A protein surface lined with aromatic and aliphatic side chains poses a problem of fit. Burying those groups away from water is favorable, but a binder has to match their shape while satisfying the backbone and charged groups that lie among them. The target here was a DUF2283 domain-containing protein from the Patescibacteria group, possibly just one domain of it, and the binder was a 121-residue nanobody. All structures and binding outcomes described here were computed, and none was measured.

Target sequence: MGKQTFHLKYDPDTDILNVSFGRARKSVSVEQEPEVFVRIDTENQEIAGFTVLGFKNSFLTRKQELTFTP

Starting nanobody: QVQLVESGGGLVQAGGSLRLSCAASGYTDGVFIMGWFRQAPGKEREGVAAMLLDLGVTLYADSVKGRFTISRDKGKNTVYLQMDSLKPEDTATYYCAALEIASPSRVRRHWGQGTQVTVSS

In silico complex, binder last:
Amino acid sequence: MGKQTFHLKYDPDTDILNVSFGRARKSVSVEQEPEVFVRIDTENQEIAGFTVLGFKNSFLTRKQELTFTP
Amino acid sequence: QVQLVESGGGLVQAGGSLRLSCAASGYTDGVFIMGWFRQAPGKEREGVAAMLLDLGVTLYADSVKGRFTISRDKGKNTVYLQMDSLKPEDTATYYCAALEIASPSRVRRHWGQGTQVTVSS
């Protein structure tokens, strides 16, 4: 079985990291933690991606793993 | 399983330089960030520098900006931390860290065993 395909986009002006899994799809955003959002596919409840606001600071201070709940 | 091996620590005088390296091995397909944290005695582990590997975007803590440089070998999961103009306050155990998208629901953080950097005045 192949690895999960993911795509990264980072905007340095807004300091936002977006990670997307697979093709674009209709989704809703759910806040998992302050400034961390998961995008949930509305048809099959799969995780479509996640978004980290204030990414630079979040990475440098975060010590724990991220787990997303659809 | 991702494994991280760091090297290059040591004892230097203030104003000196060291270069740390970290190689990731094992199943590394999901690793998308590699970087460095440090921990001084009695303090919390803090982020120092990191790179979004495929994008080449670099991040630095304010306390090291302009003095430390993170880089990588192209196409490899090996990163380096060039540390110049070292100060006694940079004394710490330096840990390589990697973030891995292990599944769509889990981003794992992996740590090396650490390498000691001691800067004498």

Residues are numbered sequentially along each chain, not by an antibody scheme, and substitutions always refer to the nanobody. At the start, its CDR1 and CDR2 loops faced the target's strand residues F6, L8 and Y10, along with F55 and F59. CDR3 reached across the target's F21, I47 and F50 and made backbone hydrogen bonds to its L66 and F68.

Trial 1 introduced I33V/S105Y, and predicted affinity increased. In CDR3, S105 had offered only a backbone hydrogen bond to the target's F68. Tyrosine kept that bond and laid its ring against the target's I47 and P70. In CDR1, the smaller V33 still touched the target's F59 but no longer F55. The added ring is a plausible source of the gain, though neither substitution was tested alone. Both were carried forward.

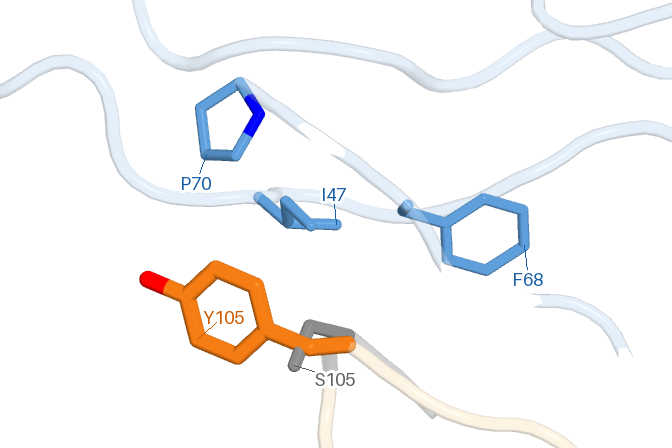
S105Y near the target's I47, F68 and P70, with the old side chain gray, the new one orange and target residues blue. Dashes in these pictures mark polar contacts in a single prediction; the text follows the consensus of the predictions, so the two can differ.

Trial 2, V33A/R109W, was expected to hurt badly. Alanine lost valine's contact with the target's F59 and found no steady replacement. In CDR3, tryptophan retained arginine's contacts with the target's K63 and Q64, adding packing on L60 and a hydrogen bond to the Q64 backbone. The contacts pointed toward the alanine as the problem, but this pair alone could not establish that.

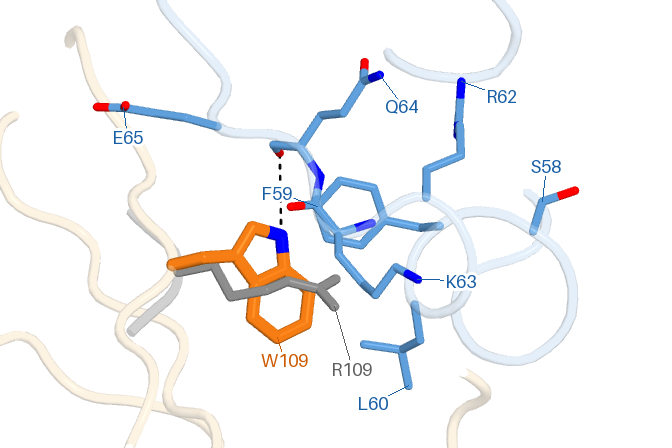
R109W beside the target's L60, K63 and Q64.

With V33L/R109F in trial 3, predicted affinity decreased. Leucine touched the target's F55 in place of F59. Phenylalanine packed against the target's F59, K63 and Q64, but its side chain has no hydrogen-bond donor, and the bond to the K63 backbone disappeared.

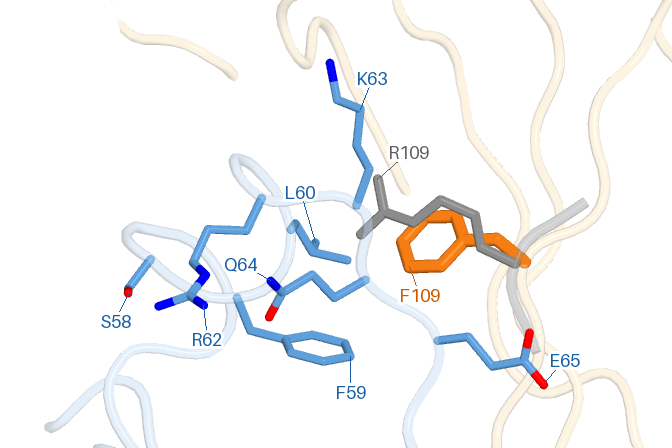
R109F among the target's F59, K63 and Q64.

Trial 4 made R109F alone, and predicted affinity fell steeply. The model could no longer place the nanobody reliably. Losing arginine's hydrogen bond to the target's K63 backbone may have contributed, although the contacts did not explain why the same substitution fared less badly alongside V33L.

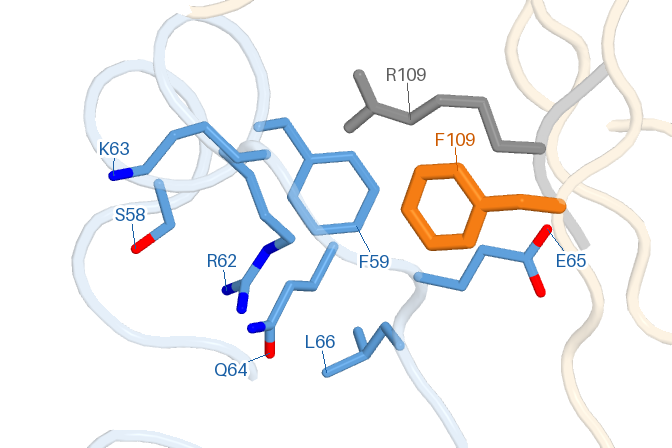
R109F with the target's segment from R62 to L66.

In trial 5, L52S was expected to hurt severely. This CDR2 leucine had lain against the target's Y10 and F55, and with serine no dependable binding arrangement emerged. A short, polar side chain probably left too little nonpolar surface to cover those rings.

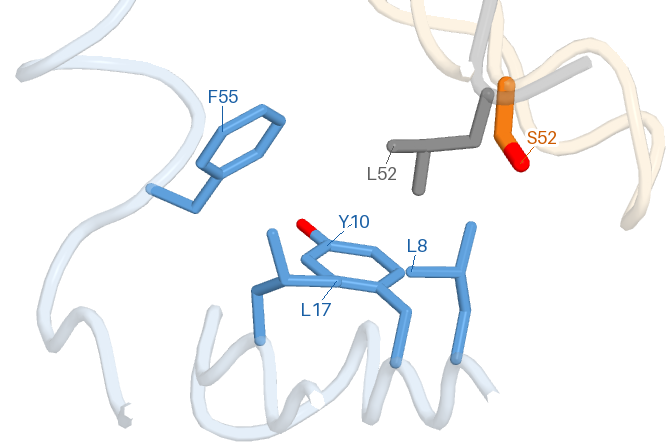
L52S laid onto the earlier design's pose, near the target's Y10 and F55.

Trial 6 combined V57I/R109W and was expected to help. In CDR2, isoleucine kept valine's contact with the target's Y10. Tryptophan packed on the target's L60, K63 and E65 and formed hydrogen bonds involving K63, Q64 and E65. Its indole offers both a broad face and an NH donor, which may suit this partly polar stretch. Elsewhere, the nanobody's F32 gained the target's F55, while its V33, F37 and A50 left F59. The pair joined the best design so far. It also made V33A the likelier culprit in trial 2, although V57I complicated that comparison.

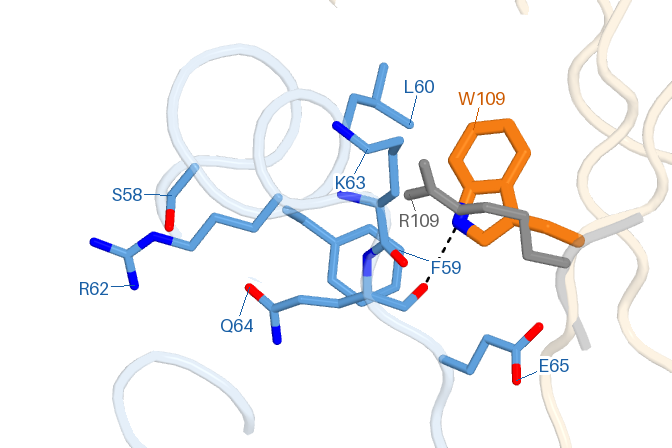
R109W alongside the target's L60, K63, Q64 and E65.

L59I, in trial 7, lowered predicted affinity. The CDR2 leucine had spanned the target's Y10, F55 and K56, whereas isoleucine reached only K56. The neighboring nanobody residue Y60 also lost its backbone hydrogen bond to K56. The two isomers are equal in size, so branching closer to the backbone probably fitted this spot less well.

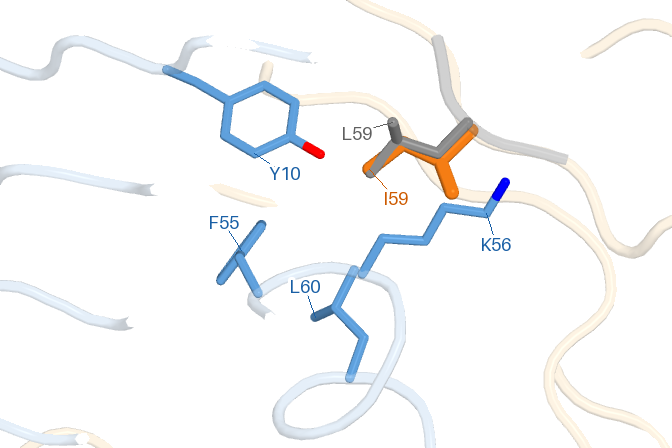
L59I near the target's Y10, F55 and K56.

Trial 8 brought F32H/R106H and a large decrease in predicted affinity. The CDR1 phenylalanine had packed on the target's F6, L8 and F55, and histidine missed F55. In CDR3, R106 had only grazed the target's L66 and T67, and its replacement made no lasting contact. The nanobody shifted, pulling its L99 off the target's F55 and F59. A smaller, more polar ring in the hydrophobic patch seemed the likelier cause.

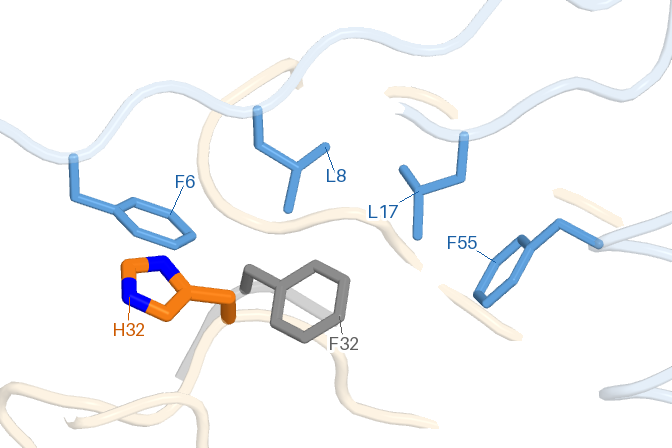
F32H facing the target's F6, L8, L17 and F55.

The adjacent substitutions F32V/V33T in trial 9 were expected to hurt greatly, and the modelled complex became uncertain. Valine lacks the reach of the ring that had linked the target's F6, L8 and F55, while threonine brings a hydroxyl to a position that had touched F55. Either could have disrupted the packing.

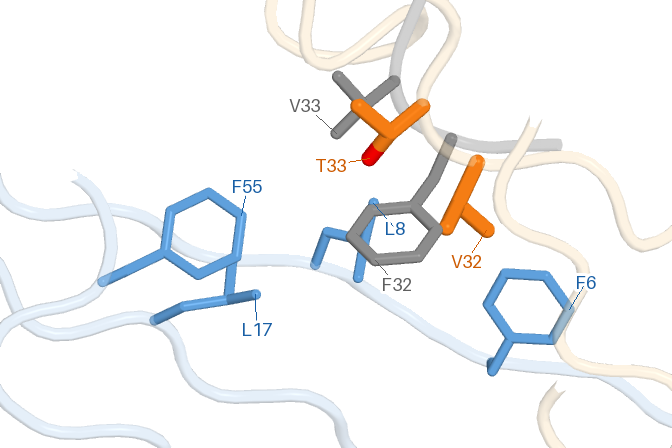
F32V/V33T near the target's F6, L8, L17 and F55.

For F32L/V107P, trial 10, predicted affinity dropped sharply, and no reliable placement was found. Leucine preserved hydrophobicity but gave up the flat ring. In CDR3, V107 had packed on the target's F50 and L66 and shared a backbone hydrogen bond with L66. Proline lacks a backbone NH and restricts the chain, so it may have broken that pairing. The two effects could not be separated.

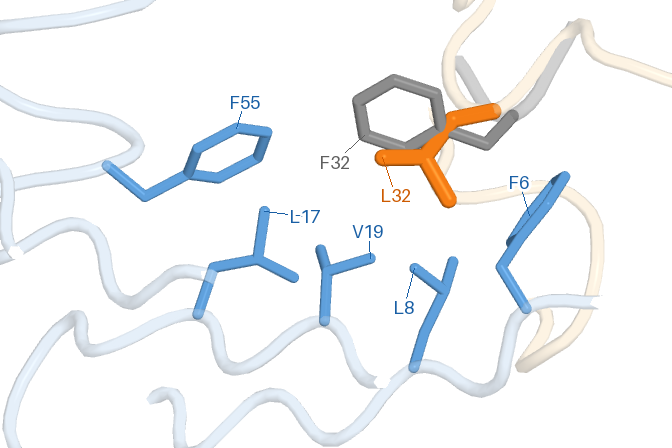
F32L laid onto the earlier design's pose, near the target's F6, L8 and F55.

Trial 11 tested L55M/I57M in CDR2, which was expected to hurt. M55 traded the target's L8 for Y10, and M57 kept Y10 while reaching P12. Extra reach did not improve the prediction, perhaps because flexible methionines give up more freedom on binding than branched side chains do.

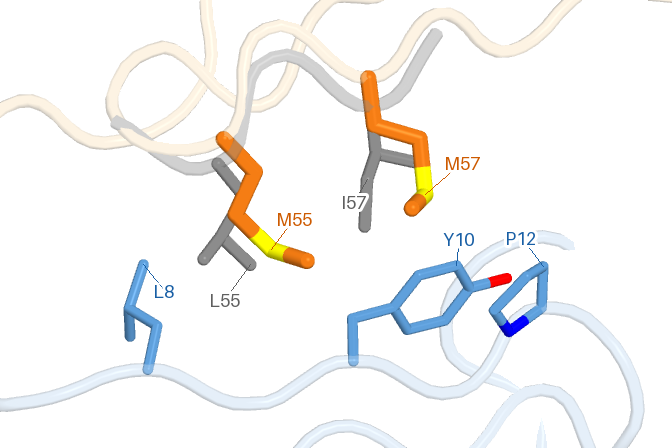
L55M/I57M beside the target's L8, Y10 and P12.

V33L/L55K followed in trial 12, with a steep fall in predicted affinity. L33 kept the target's F55 and added L60, but K55 lost leucine's contact with the target's L8 and settled nowhere else. A charged side chain plausibly suited that nonpolar spot poorly. The larger L33 may also have disturbed the fit, since the nanobody's distant Y105 and W109 lost some packing too.

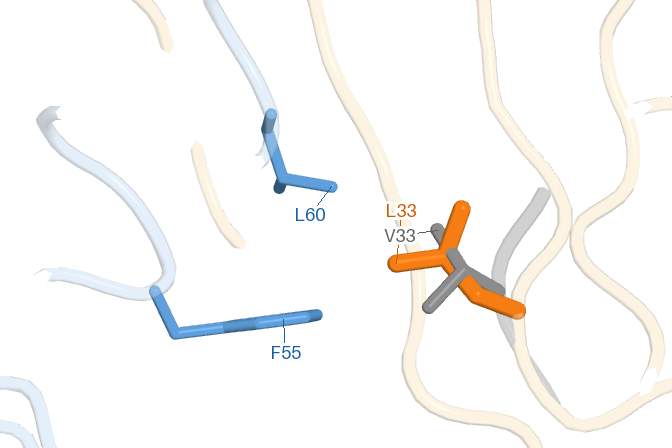
V33L next to the target's F55 and L60.

In trial 13, L52Y/L59Q was expected to do substantial harm, and the model gave no trustworthy complex. Both leucines had touched the target's Y10 and F55. Tyrosine may have crowded that space, while glutamine would bring a polar amide against the same rings.

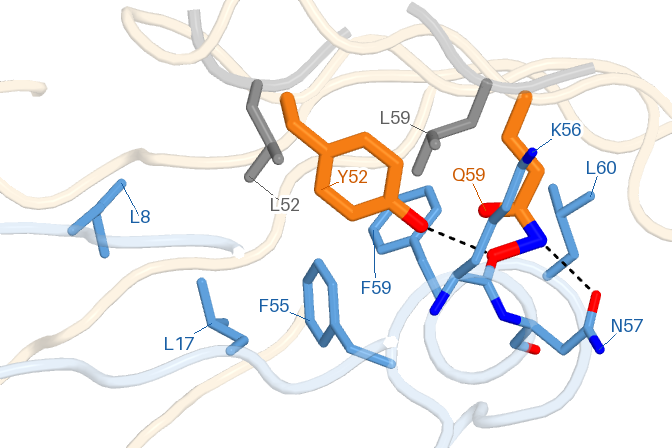
L52Y/L59Q near the target's L8, L17, F55 and K56.

Predicted affinity under trial 14's V107K/W109R decreased greatly. Lysine still touched the target's F50 and reached F68, but lost both the packing and the backbone bond with L66. Arginine gave up tryptophan's contacts with the target's L60 and K63. The nanobody moved, and a salt bridge gained between its E44 and the target's K63 apparently could not compensate.

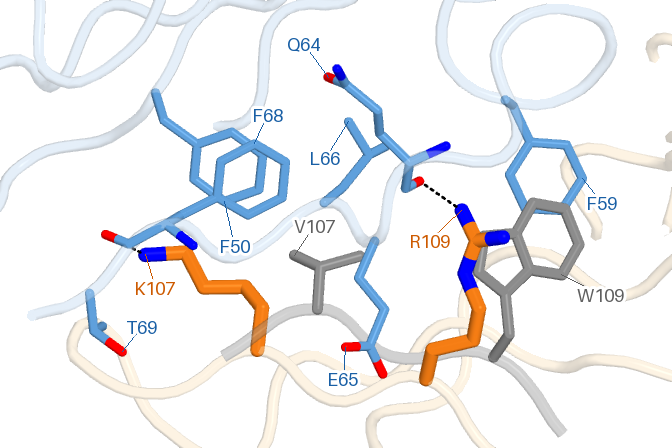
V107K/W109R among the target's F50, F59, Q64, E65, L66 and F68.

Trial 15, V33T/Y105H, was expected to hurt considerably. Threonine contacted the target's F59 instead of F55. Histidine preserved the contacts with the target's I47 and P70 and added a hydrogen bond to the F68 backbone, but no longer packed on F68. The nanobody's V107 also stopped packing on the target's L66. Both substitutions put more polar groups against hydrophobic residues, which may have cost more than the new bond returned.

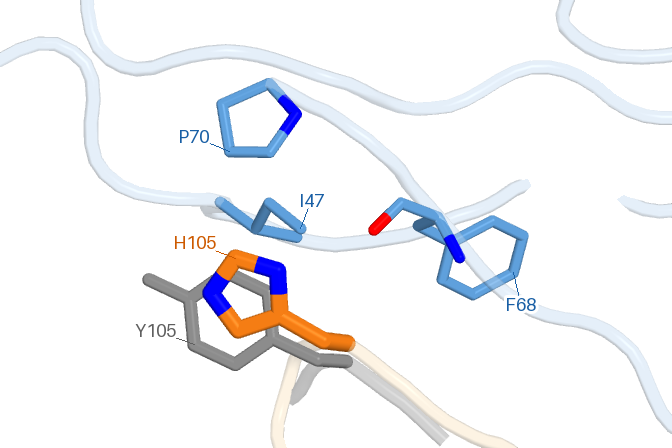
Y105H beside the target's I47, F68 and P70.

Trial 16 made the single substitution L52I, and predicted affinity increased. Isoleucine touched the target's Y10 and F55 just as leucine had, so the contacts did not explain the gain. A closer fit of the branched side chain is one possibility, and it would be specific to this position, since the same exchange at nanobody position 59 was unfavorable. L52I became part of the best design so far.

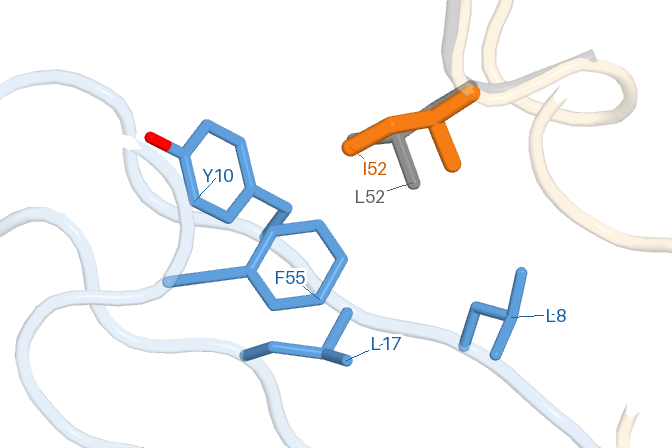
L52I near the target's L8, Y10, L17 and F55.

L99P, in trial 17, produced a large decrease in predicted affinity and left the binding geometry unresolved. At the base of CDR3, leucine had packed on the target's F55 and F59. Proline probably shortened that reach and may have distorted the backbone supporting the loop.

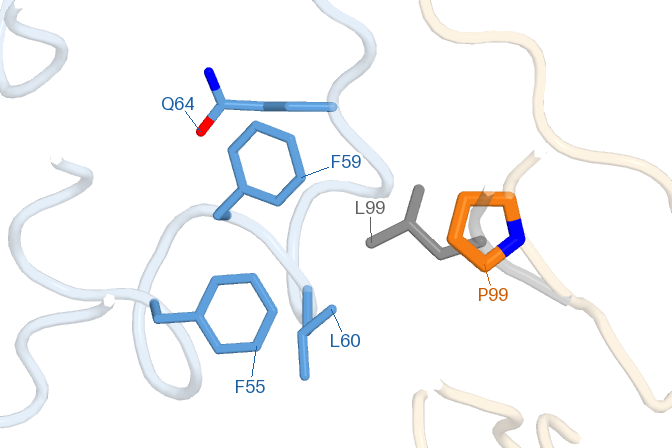
L99P laid onto the earlier design's pose, near the target's F55 and F59.

Trial 18 paired Y105T/V107L, which was expected to hurt badly. Both backbone bonds survived, and leucine kept the target's F50 and L66. Threonine still touched the target's I47 and P70 but lost packing on F68. Farther away, the nanobody's F32 and L99 left the target's F55, and its I101 left V19. The changed side-chain sizes may have altered how the whole interface sat.

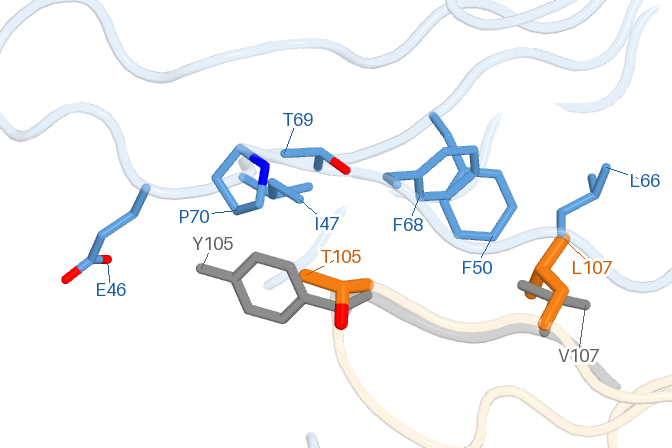
Y105T/V107L among the target's I47, F50, L66, F68 and P70.

With V33Y/A102Y in trial 19, predicted affinity fell far, and the nanobody had no well-defined position. V33 had rested against the target's F55, whereas A102 in CDR3 had made no steady contact. Tyrosine may have been too bulky for either place.

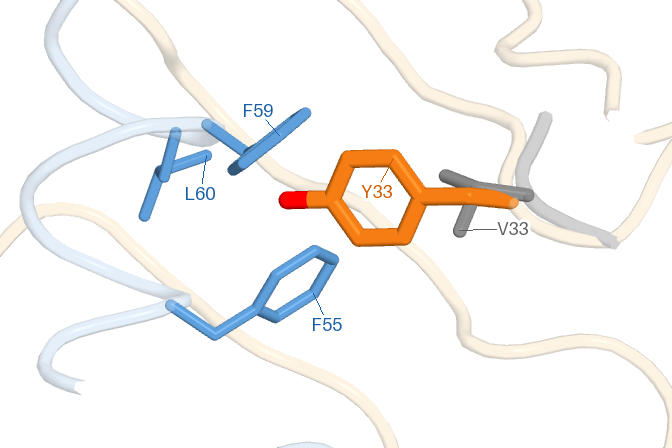
V33Y near the target's F55, F59 and L60.

The overall best design came from trial 16 and carried I33V/L52I/V57I/S105Y/R109W. Its predicted affinity was far higher than that of the starting nanobody, and its interface was modelled with confidence.

Final nanobody: QVQLVESGGGLVQAGGSLRLSCAASGYTDGVFVMGWFRQAPGKEREGVAAMILDLGITLYADSVKGRFTISRDKGKNTVYLQMDSLKPEDTATYYCAALEIASPYRVRWHWGQGTQVTVSS

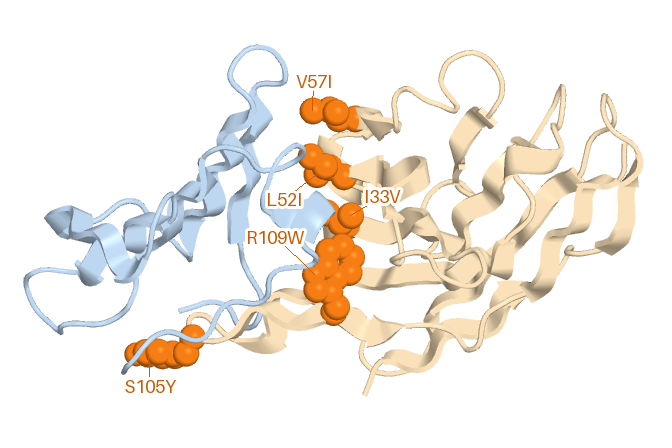
The final complex, with the target pale blue, the nanobody pale orange and the side chains that differ from the start as orange spheres.

For this target, the predictions favored closely fitted hydrophobic side chains, with backbone hydrogen bonds along the edge. In CDR1, that meant phenylalanine at 32 over the target's F6, L8, L17 and F55, with a compact valine at 33. In CDR2, it meant isoleucines at 52 and 57 and leucine at 55 around the target's Y10, plus leucine at 59 beside K56. In CDR3, L99 covered the target's F55 and F59, while I101 and P104, never varied, lay around its F21. Tyrosine at 105 and valine at 107 combined packing with backbone bonds to the target's F68 and L66, and tryptophan at 109 supplied both surface and hydrogen bonding along its K63 to E65.

The predictions disfavored serine at 52, isoleucine at 59, proline at 99 and phenylalanine at 109, each tested alone. Less directly, the paired substitutions argued against losing the large rings at 32 and 105, resizing 33, placing proline at 107, or bringing polar and charged groups onto the target's hydrophobic face.